# Computed effects of sequence changes in a minibinder against 8-oxo-dGTP diphosphatase

## The target and its site

The target was 8-oxo-dGTP diphosphatase, an enzyme that removes an oxidized guanine nucleotide before it can be built into DNA. The chain shown may be one domain of it.

Target sequence: MKKVINVVGAIIFSDNKILCAQRSEKMSLPLMWEFPGGKAEKNEIEKDALIREIREEMKCDLIVGDKVITTEHEYDFGIVRLTTYKCTLNKELPTLTEHKSIEWLSINELDKLNWAPADIPAVNKIMTEG

The binder was a 93-residue helical minibinder.

Starting binder sequence: SYMTREQFRQFTDVMDRIYNEYVRLKAAGKLSERADELIDRMLDIFMDWFFAGGDIRPVRRIVAEILGELPPDSELGRLFQRLDRLLEEVDNN

Computed backbone of the complex, before any changes:
């Protein structure tokens, strides 16, 4: 059976805009855009992984809502599974730690960015359903 | 830049080729238990680094260990040598 990496991503809404994060030059897929998040560890509930990752990466507290989509991008050597959730922020604004930049975009602006391939299905679903 | 789009494609290509050769050798009973164990672990460690932003150093270390287990003139050995060179290129950027 192929190895699967389970990645979670936060579609963070604030004032009718969505937080988009640009990967740094130091990351794989450099300079491409993503919904922020990270790997869900074994035995970790996906929503807890999101809260942990956003706290680490952006120093803010996440309120995790409904699942948007689970998608898979397949290579012969393994599968990247990305599950995205609609989220809001509890209190603080995000602080950049590892990402190169962030952008707050309205839904109809999302297709302006060069998204990481795994994030594209979630982008499309949000653009069509809100 | 630490990894170009060309380098990204080179990584996924070599990893696909490694995986396919690994599966072929394993199915044929031509892979030592030690090499099988190391490659299985390398797949997890590589994916952590490549897709989830993990540390490159464990990837570099396990690839070096795998190279010590494989005949250098084998197809799998050559593929891991290629992977090692790609890792060195991005690590040194």
């Amino acid at each position: 059976m192929k190895k699967v990496i389970n990645v979670v991503g936060a579609i963070i809404f604030s004032d009718n805009k969505i937080l988009c994060a640009q990967r740094s030059e130091k990351m794989s897929l450099p300079l491409m855009w993503e919904f922020p998040g990270g790997k869900a560890e074994k035995n970790e509930i996906e929503k807890d992984a999101l809260i942990r990752e956003i706290r680490e990466e952006m120093k803010c507290d996440l309120i995790v809502g409904d699942k948007v989509i689970t998608t898979e991008h397949e290579y012969d050597f393994g599968i990247v599974r990305l599950t995205t959730y609609k989220c809001t922020l509890n209190k603080e604004l995000p602080t950049l730690t590892e990402h190169k930049s962030i952008e707050w975009l309205s839904i109809n602006e999302l297709d302006k960015l060069n998204w990481a391939p795994a994030d594209i299905p979630a982008v499309n679903k949000i653009m069509t359903e809100g | 830049s630490y990894m170009t789009r060309e380098q990204f494609r080179q990584f996924t290509d070599v990893m696909d080729r490694i995986y396919n050769e690994y599966v072929r050798l394993k199915a044929a009973g031509k892979l030592s238990e030690r090499a099988d164990e190391l490659i299985d672990r390398m797949l997890d460690i590589f994916m952590d680094w490549f897709f989830a932003g993990g540390d490159i150093r464990p990837v570099r270390r396990i690839v070096a260990e795998i190279l010590g287990e494989l005949p250098p003139d084998s197809e799998l050995g050559r593929l891991f040598q290629r992977l090692d060179r790609l890792l060195e290129e991005v690590d040194n950027n």

Both the structures and the binding effects described here were computed, and experiments would be needed to confirm them.

The site combined a greasy surface with charged edges. Target residues Ile5, Val7, Tyr75, Phe77 and Val80 offered hydrophobic contact, Lys3 and Lys39 carried positive charge, and Asp76 carried negative charge. Ser28, Leu29 and Pro30 lay in a nearby loop.

Two binder helices covered this surface. On helix 1, Phe8 met Leu29, while Thr12, Met15 and Tyr19 lay against Phe77. Asp16 and Asn20 hydrogen-bonded around Asp76. On helix 2, Phe46, Met47 and Phe51 covered the hydrophobic center, Asp40 and Asp44 paired with Lys3, and Asp48 paired with Lys39. Each trial below was compared with the baseline, the best design so far.

## Helix 1 beside Asp76

Trial 1 changed tyrosine 19 to serine. The model expected binding that was essentially unaltered, and the baseline was kept. Tyr19 had rested against target Asp76 and Phe77. Ser19 still touched Phe77, and its side chain hydrogen-bonded to the backbone of Asp76. That polar contact may have compensated for the lost aromatic surface.

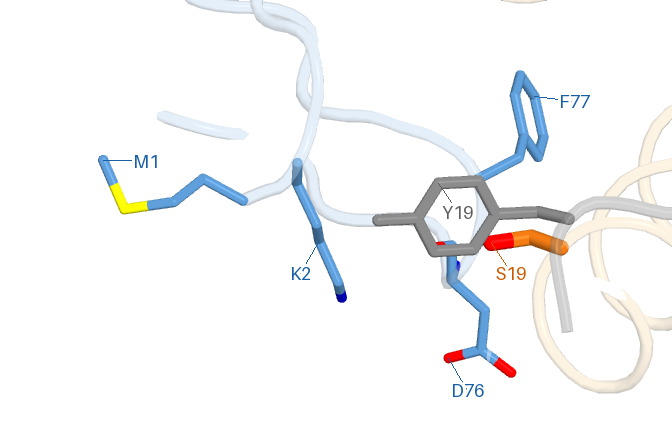
Tyrosine 19 to serine, with the old side chain in gray, the new one in orange and target residues Met1, Lys2, Asp76 and Phe77 in blue. Here and below, any dashes link polar atoms that lie close in one sampled model; the description keeps to bonds found in a majority of the models.

## Helix 2 and its neighboring loop

Trial 2 changed phenylalanine 50 to tryptophan. Within the binding region, this change was predicted to disfavor binding, so the baseline stayed in place. The backbone of residue 50 kept its hydrogen bond to target Ser28, and the tryptophan side chain added contact there. Elsewhere, Thr12 lost Tyr75 and Phe77, and Asp16 lost its hydrogen bond to the backbone of Phe77. The larger ring system may have been hard to accommodate without disturbing helix 1.

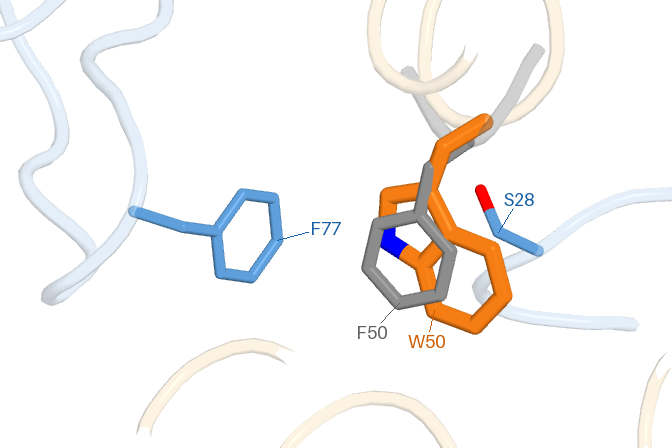
Phenylalanine 50 to tryptophan, shown with target residues Ser28 and Phe77.

Trial 3 combined tyrosine 2 to glutamate, aspartate 48 to tryptophan and phenylalanine 50 to glutamine. Together, these changes were predicted to hurt binding badly, and the baseline was retained. Glu2 lost the contact Tyr2 had made with target Glu25. Trp48 lay against Val7, Gly38 and Lys39 but gave up the salt bridge to Lys39, while Gln50 hydrogen-bonded to Asp76 instead of Ser28. The binder also moved on the target, and Met3 and Phe8 lost their loop contacts. Losing a charge pair is a plausible cost, but the trial could not separate the three changes.

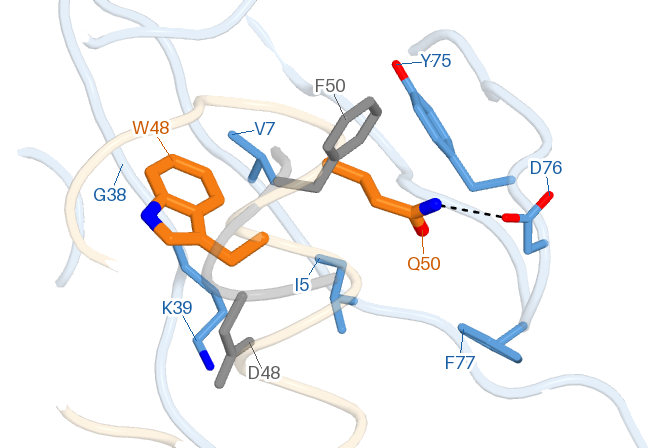
Aspartate 48 to tryptophan and phenylalanine 50 to glutamine, shown with target residues Ile5, Val7, Gly38, Lys39, Tyr75, Asp76 and Phe77.

Trial 4 changed methionine 47 to alanine. The predicted effect on binding was strongly unfavorable, and the baseline did not change. Met47 had reached across target Lys3, Ile5, Phe77 and Gly78, whereas Ala47 touched only Ile5. Thr12 also lost Phe77, and Phe51 lost Ile5. The short side chain probably left too much hydrophobic surface uncovered.

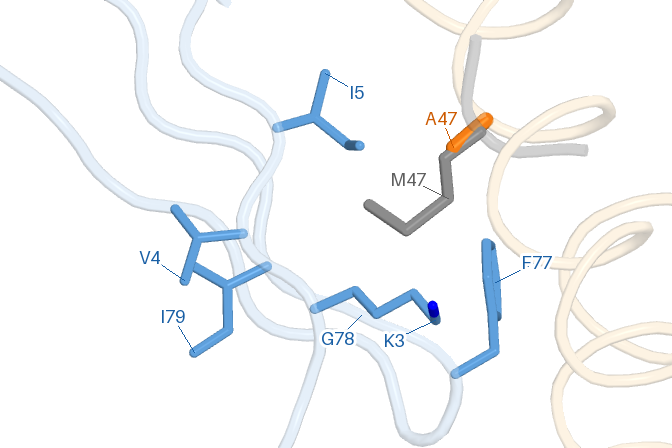
Methionine 47 to alanine, shown with target residues Lys3, Val4, Ile5, Phe77, Gly78 and Ile79.

Trial 5 combined tyrosine 2 to histidine, arginine 5 to lysine and alanine 52 to tryptophan. Given these changes, the model expected diminished binding, and the baseline was kept. His2 exchanged target Glu25 for Pro30, and Lys5 lost the slight contact Arg5 had made with Asn114. Trp52 gained broad contact with Ile5, Val7, Gly37 and Gly38, yet Phe51 lost Ile5. The new side chain may have competed with Phe51 for space, though no single change could be blamed.

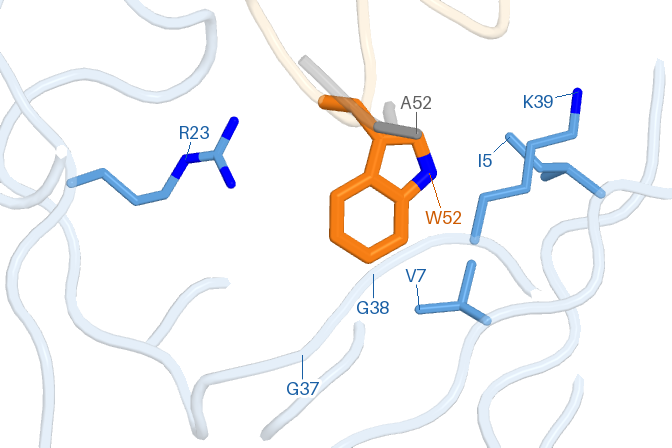
Alanine 52 to tryptophan, shown with target residues Ile5, Val7, Arg23, Gly37, Gly38 and Lys39.

Trial 6 changed phenylalanine 50 to methionine. This change was predicted to favor binding to the target, and Met50 entered the baseline. The backbone hydrogen bond to target Ser28 remained, while Phe51 lost its contact with Ile5. The listed contacts therefore do not explain the gain. Methionine's flexible, nonpolar side chain may simply have settled more easily here than a rigid ring.

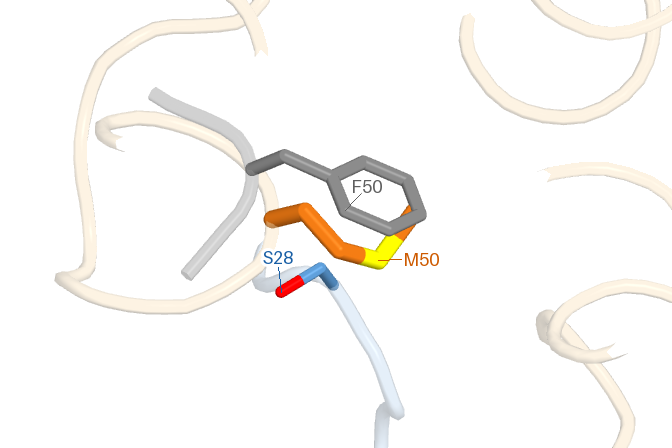
Phenylalanine 50 to methionine, shown with target residue Ser28.

## Leu29, Phe77 and the surface between them

Trial 7 changed phenylalanine 8 to tyrosine. The change was predicted to be neutral for binding, and the baseline kept Phe8. Both side chains rested against target Leu29, and Phe51 recovered Ile5 in the variant. Tyrosine kept the aromatic ring, which probably explains why so little changed.

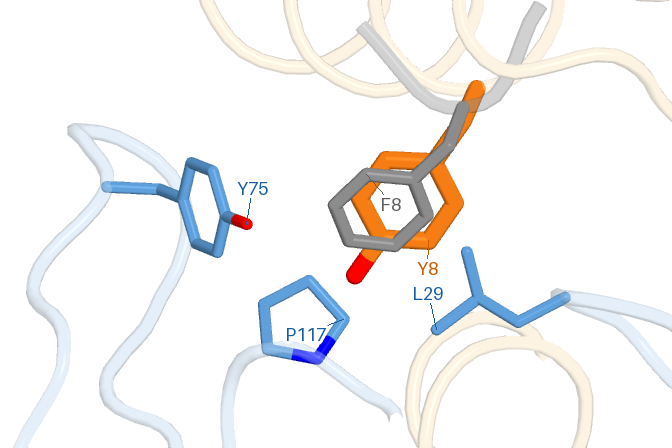
Phenylalanine 8 to tyrosine, shown with target residues Leu29, Tyr75 and Pro117.

Trial 8 changed alanine 52 to leucine. Its predicted effect on binding was unfavorable, and the baseline remained unchanged. Ala52 had only grazed target Ile5, Val7 and Lys39, while Leu52 pressed firmly against all three. However, Trp49 lost both its backbone hydrogen bond and its side-chain contact with Ser28. The added bulk may have cost more at the neighboring loop than it gained locally.

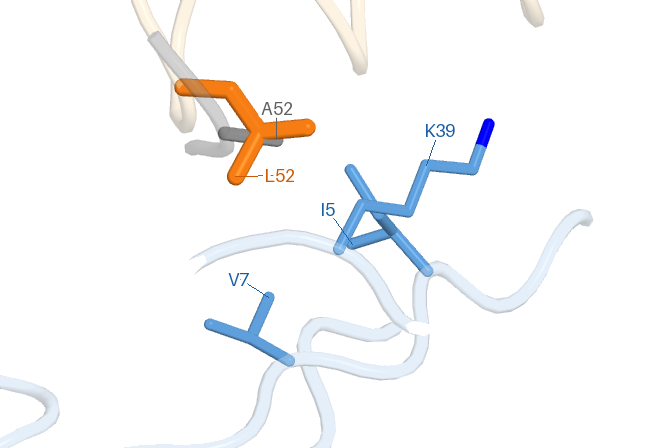
Alanine 52 to leucine, shown with target residues Ile5, Val7 and Lys39.

Trial 9 changed methionine 15 to phenylalanine. Given this change, the model expected diminished binding, so Met15 stayed in the baseline. Both residues lay against target Phe77, and no other contact was seen to change. The contacts do not explain the loss; a rigid ring may have fitted less comfortably than flexible methionine.

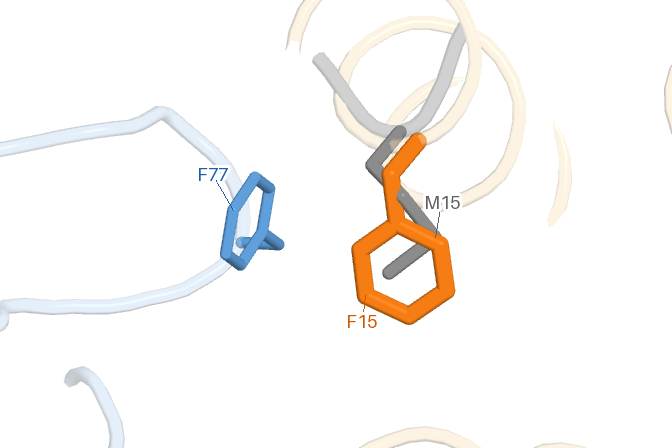
Methionine 15 to phenylalanine, shown with target residue Phe77.

## Residue 49 and the binder's leading end

Trial 10 changed tryptophan 49 to phenylalanine. This was predicted to have a neutral influence on binding, and the baseline kept Trp49. Phe49 lost the backbone hydrogen bond to target Ser28 and only grazed that residue. Tyr2 and Met3 also lost contacts with Leu31 and Pro30, while Phe51 regained Ile5. These gains and losses may have roughly balanced.

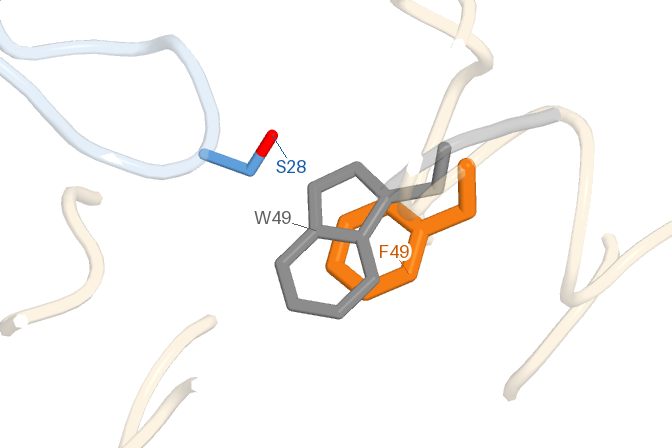
Tryptophan 49 to phenylalanine, shown with target residue Ser28.

Trial 11 combined arginine 5 to leucine, phenylalanine 8 to tyrosine and tryptophan 49 to phenylalanine. The set was predicted to be neutral for binding, and the baseline was again kept. Leu5 lost Arg5's slight contacts with target Met32, Asn114 and Pro117. Tyr8 held Leu29, Phe49 weakened its hold on Ser28, and Phe51 regained Ile5. As in trial 10, the recovered hydrophobic contact may have offset the losses.

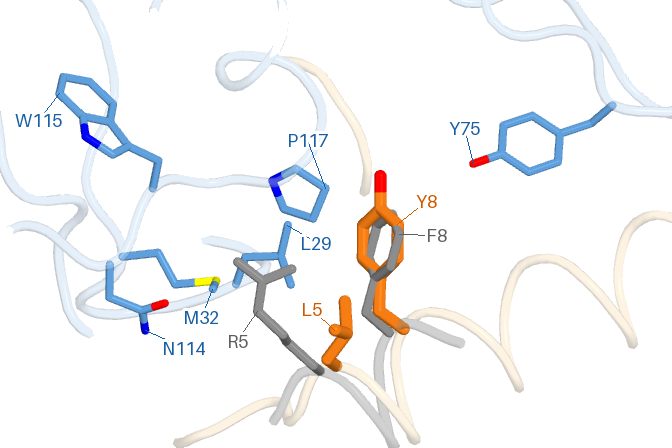
Phenylalanine 8 to tyrosine and arginine 5 to leucine, shown with target residues Leu29, Met32, Tyr75, Asn114, Trp115 and Pro117.

Trial 12 combined tyrosine 2 to asparagine, arginine 5 to leucine and tryptophan 49 to phenylalanine. The predicted effect on binding was favorable, and all three changes joined the baseline. Asn2 kept only slight contact with target Pro30 and Leu31 and lost Glu25. Leu5 now lay against Pro117, Phe49 retained its backbone hydrogen bond to Ser28, and Phe51 regained Ile5. Nonpolar contact at Pro117 may have contributed, but the benefit belongs to the set, since neither Asn2 nor Leu5 was tested alone.

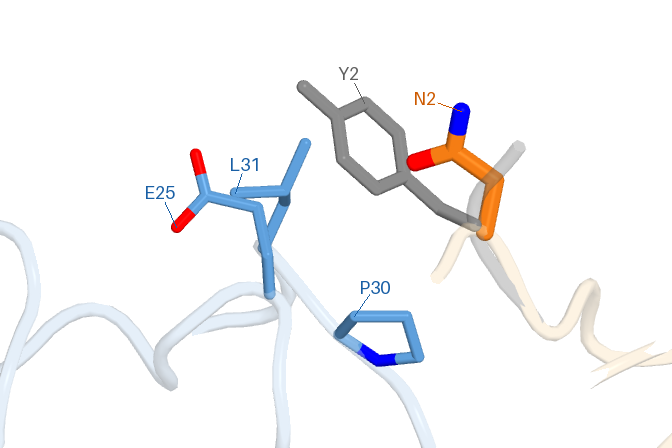
Tyrosine 2 to asparagine, shown with target residues Glu25, Pro30 and Leu31.

## The loop at residue 52 and the exposed face of helix 1

Trial 13 changed alanine 52 to asparagine. Given this change, the model expected diminished binding, and Ala52 remained in the baseline. The asparagine side chain hydrogen-bonded to the backbone of target Lys39 and touched that residue, where alanine had made only slight contact. The contacts alone do not explain why this apparent gain was unhelpful.

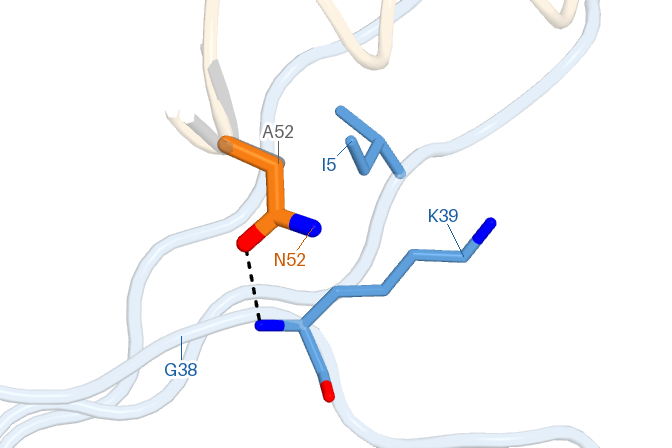
Alanine 52 to asparagine, shown with target residues Ile5, Gly38 and Lys39.

Trial 14 changed alanine 52 to tryptophan, this time alone. The change was predicted to disfavor binding strongly, and the baseline was retained. Trp52 covered target Ile5, Val7, Gly38 and Lys39, but the binder shifted. Met15 lost Phe77, Thr12 exchanged Tyr75 for Asp76, and Asp16 lost its hydrogen bond to the backbone of Asp76. Tryptophan was probably too large to fit without displacing helix 1.

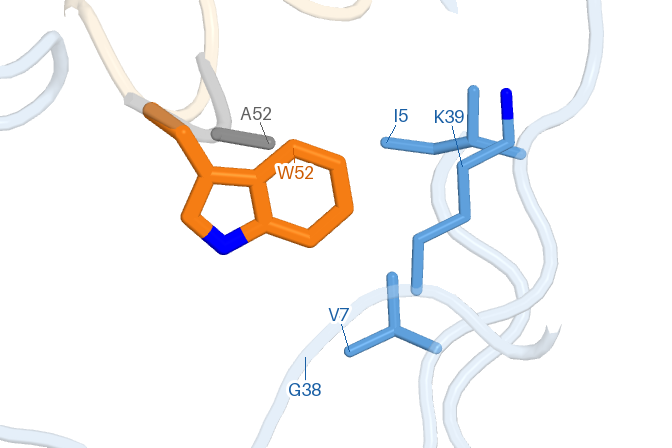
Alanine 52 to tryptophan, with the old binder laid onto the new pose, shown with target residues Ile5, Val7, Gly38 and Lys39.

Trial 15 changed threonine 12 to phenylalanine. It was predicted to hurt binding severely, and Thr12 was kept. Phe12 still touched target Tyr75 and Phe77, but Asp16 lost its hydrogen bond to the backbone of Phe77, and Asn20 lost contact with Asp76. The larger side chain may have crowded the polar contacts nearby.

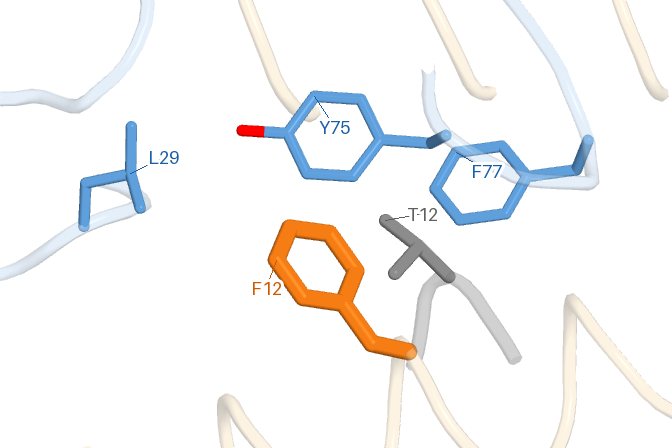
Threonine 12 to phenylalanine, shown with target residues Leu29, Tyr75 and Phe77.

Trial 16 changed glutamine 7 to aspartate. The predicted effect on binding was favorable, and Asp7 entered the baseline. Neither side chain made steady contact with the target. The backbone of Ser1 gained a hydrogen bond with the backbone of target Glu25, but its link to residue 7 is unclear, and the contacts do not fully explain the improvement.

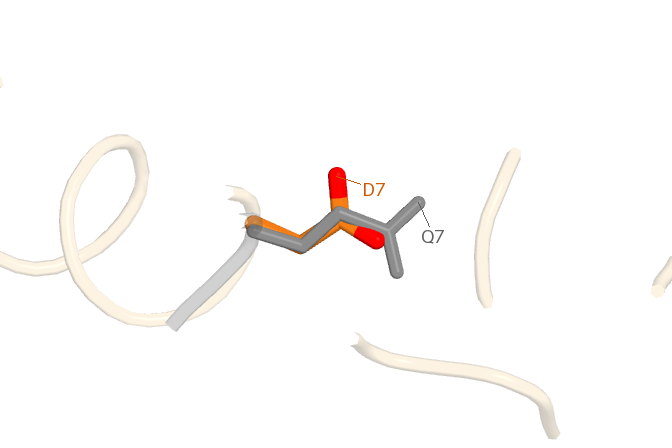
Glutamine 7 to aspartate, with no target residue close enough to be drawn.

The overall best design carried Asn2, Leu5, Asp7, Phe49 and Met50, and was predicted to bind far better than the starting binder.

Final binder sequence: SNMTLEDFRQFTDVMDRIYNEYVRLKAAGKLSERADELIDRMLDIFMDFMFAGGDIRPVRRIVAEILGELPPDSELGRLFQRLDRLLEEVDNN

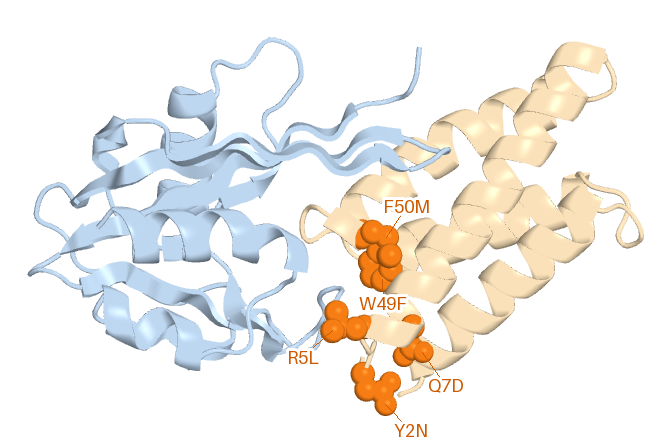
The whole final complex, with the target in pale blue, the binder in pale orange and the side chains that differ from the start as orange spheres.

## What this target wants from a binder

The predictions favor a hydrophobic center flanked by well-placed polar groups. Position 47 needs a long, nonpolar side chain such as methionine to cover target Ile5, Phe77 and Gly78; alanine was too small. Met15 was preferred over phenylalanine against Phe77, and Phe51 supplied further hydrophobic cover, though it was never varied. Position 8 accepted either phenylalanine or tyrosine beside Leu29.

At position 12, the predictions favor compact threonine, which left Asp16 and Asn20 free to engage the Asp76 region. Position 19 was more tolerant, accepting tyrosine or serine. Acidic residues at 40, 44 and 48 suit Lys3 and Lys39 by charge, although 40 and 44 were untested and 48 was changed only within a group.

Position 50 favored methionine over phenylalanine, and tryptophan fared worse than phenylalanine; glutamine appeared only in a harmful combination. Position 52 is best kept as alanine: leucine, asparagine and tryptophan all gained local contact yet were predicted to weaken binding. Asn2, Leu5 and Phe49 worked as a set, so their separate merits remain uncertain, although Phe49 alone was neutral. Asp7 was favored without direct contact. Above all, extra contact at one position should not be bought by disturbing the rest of the interface.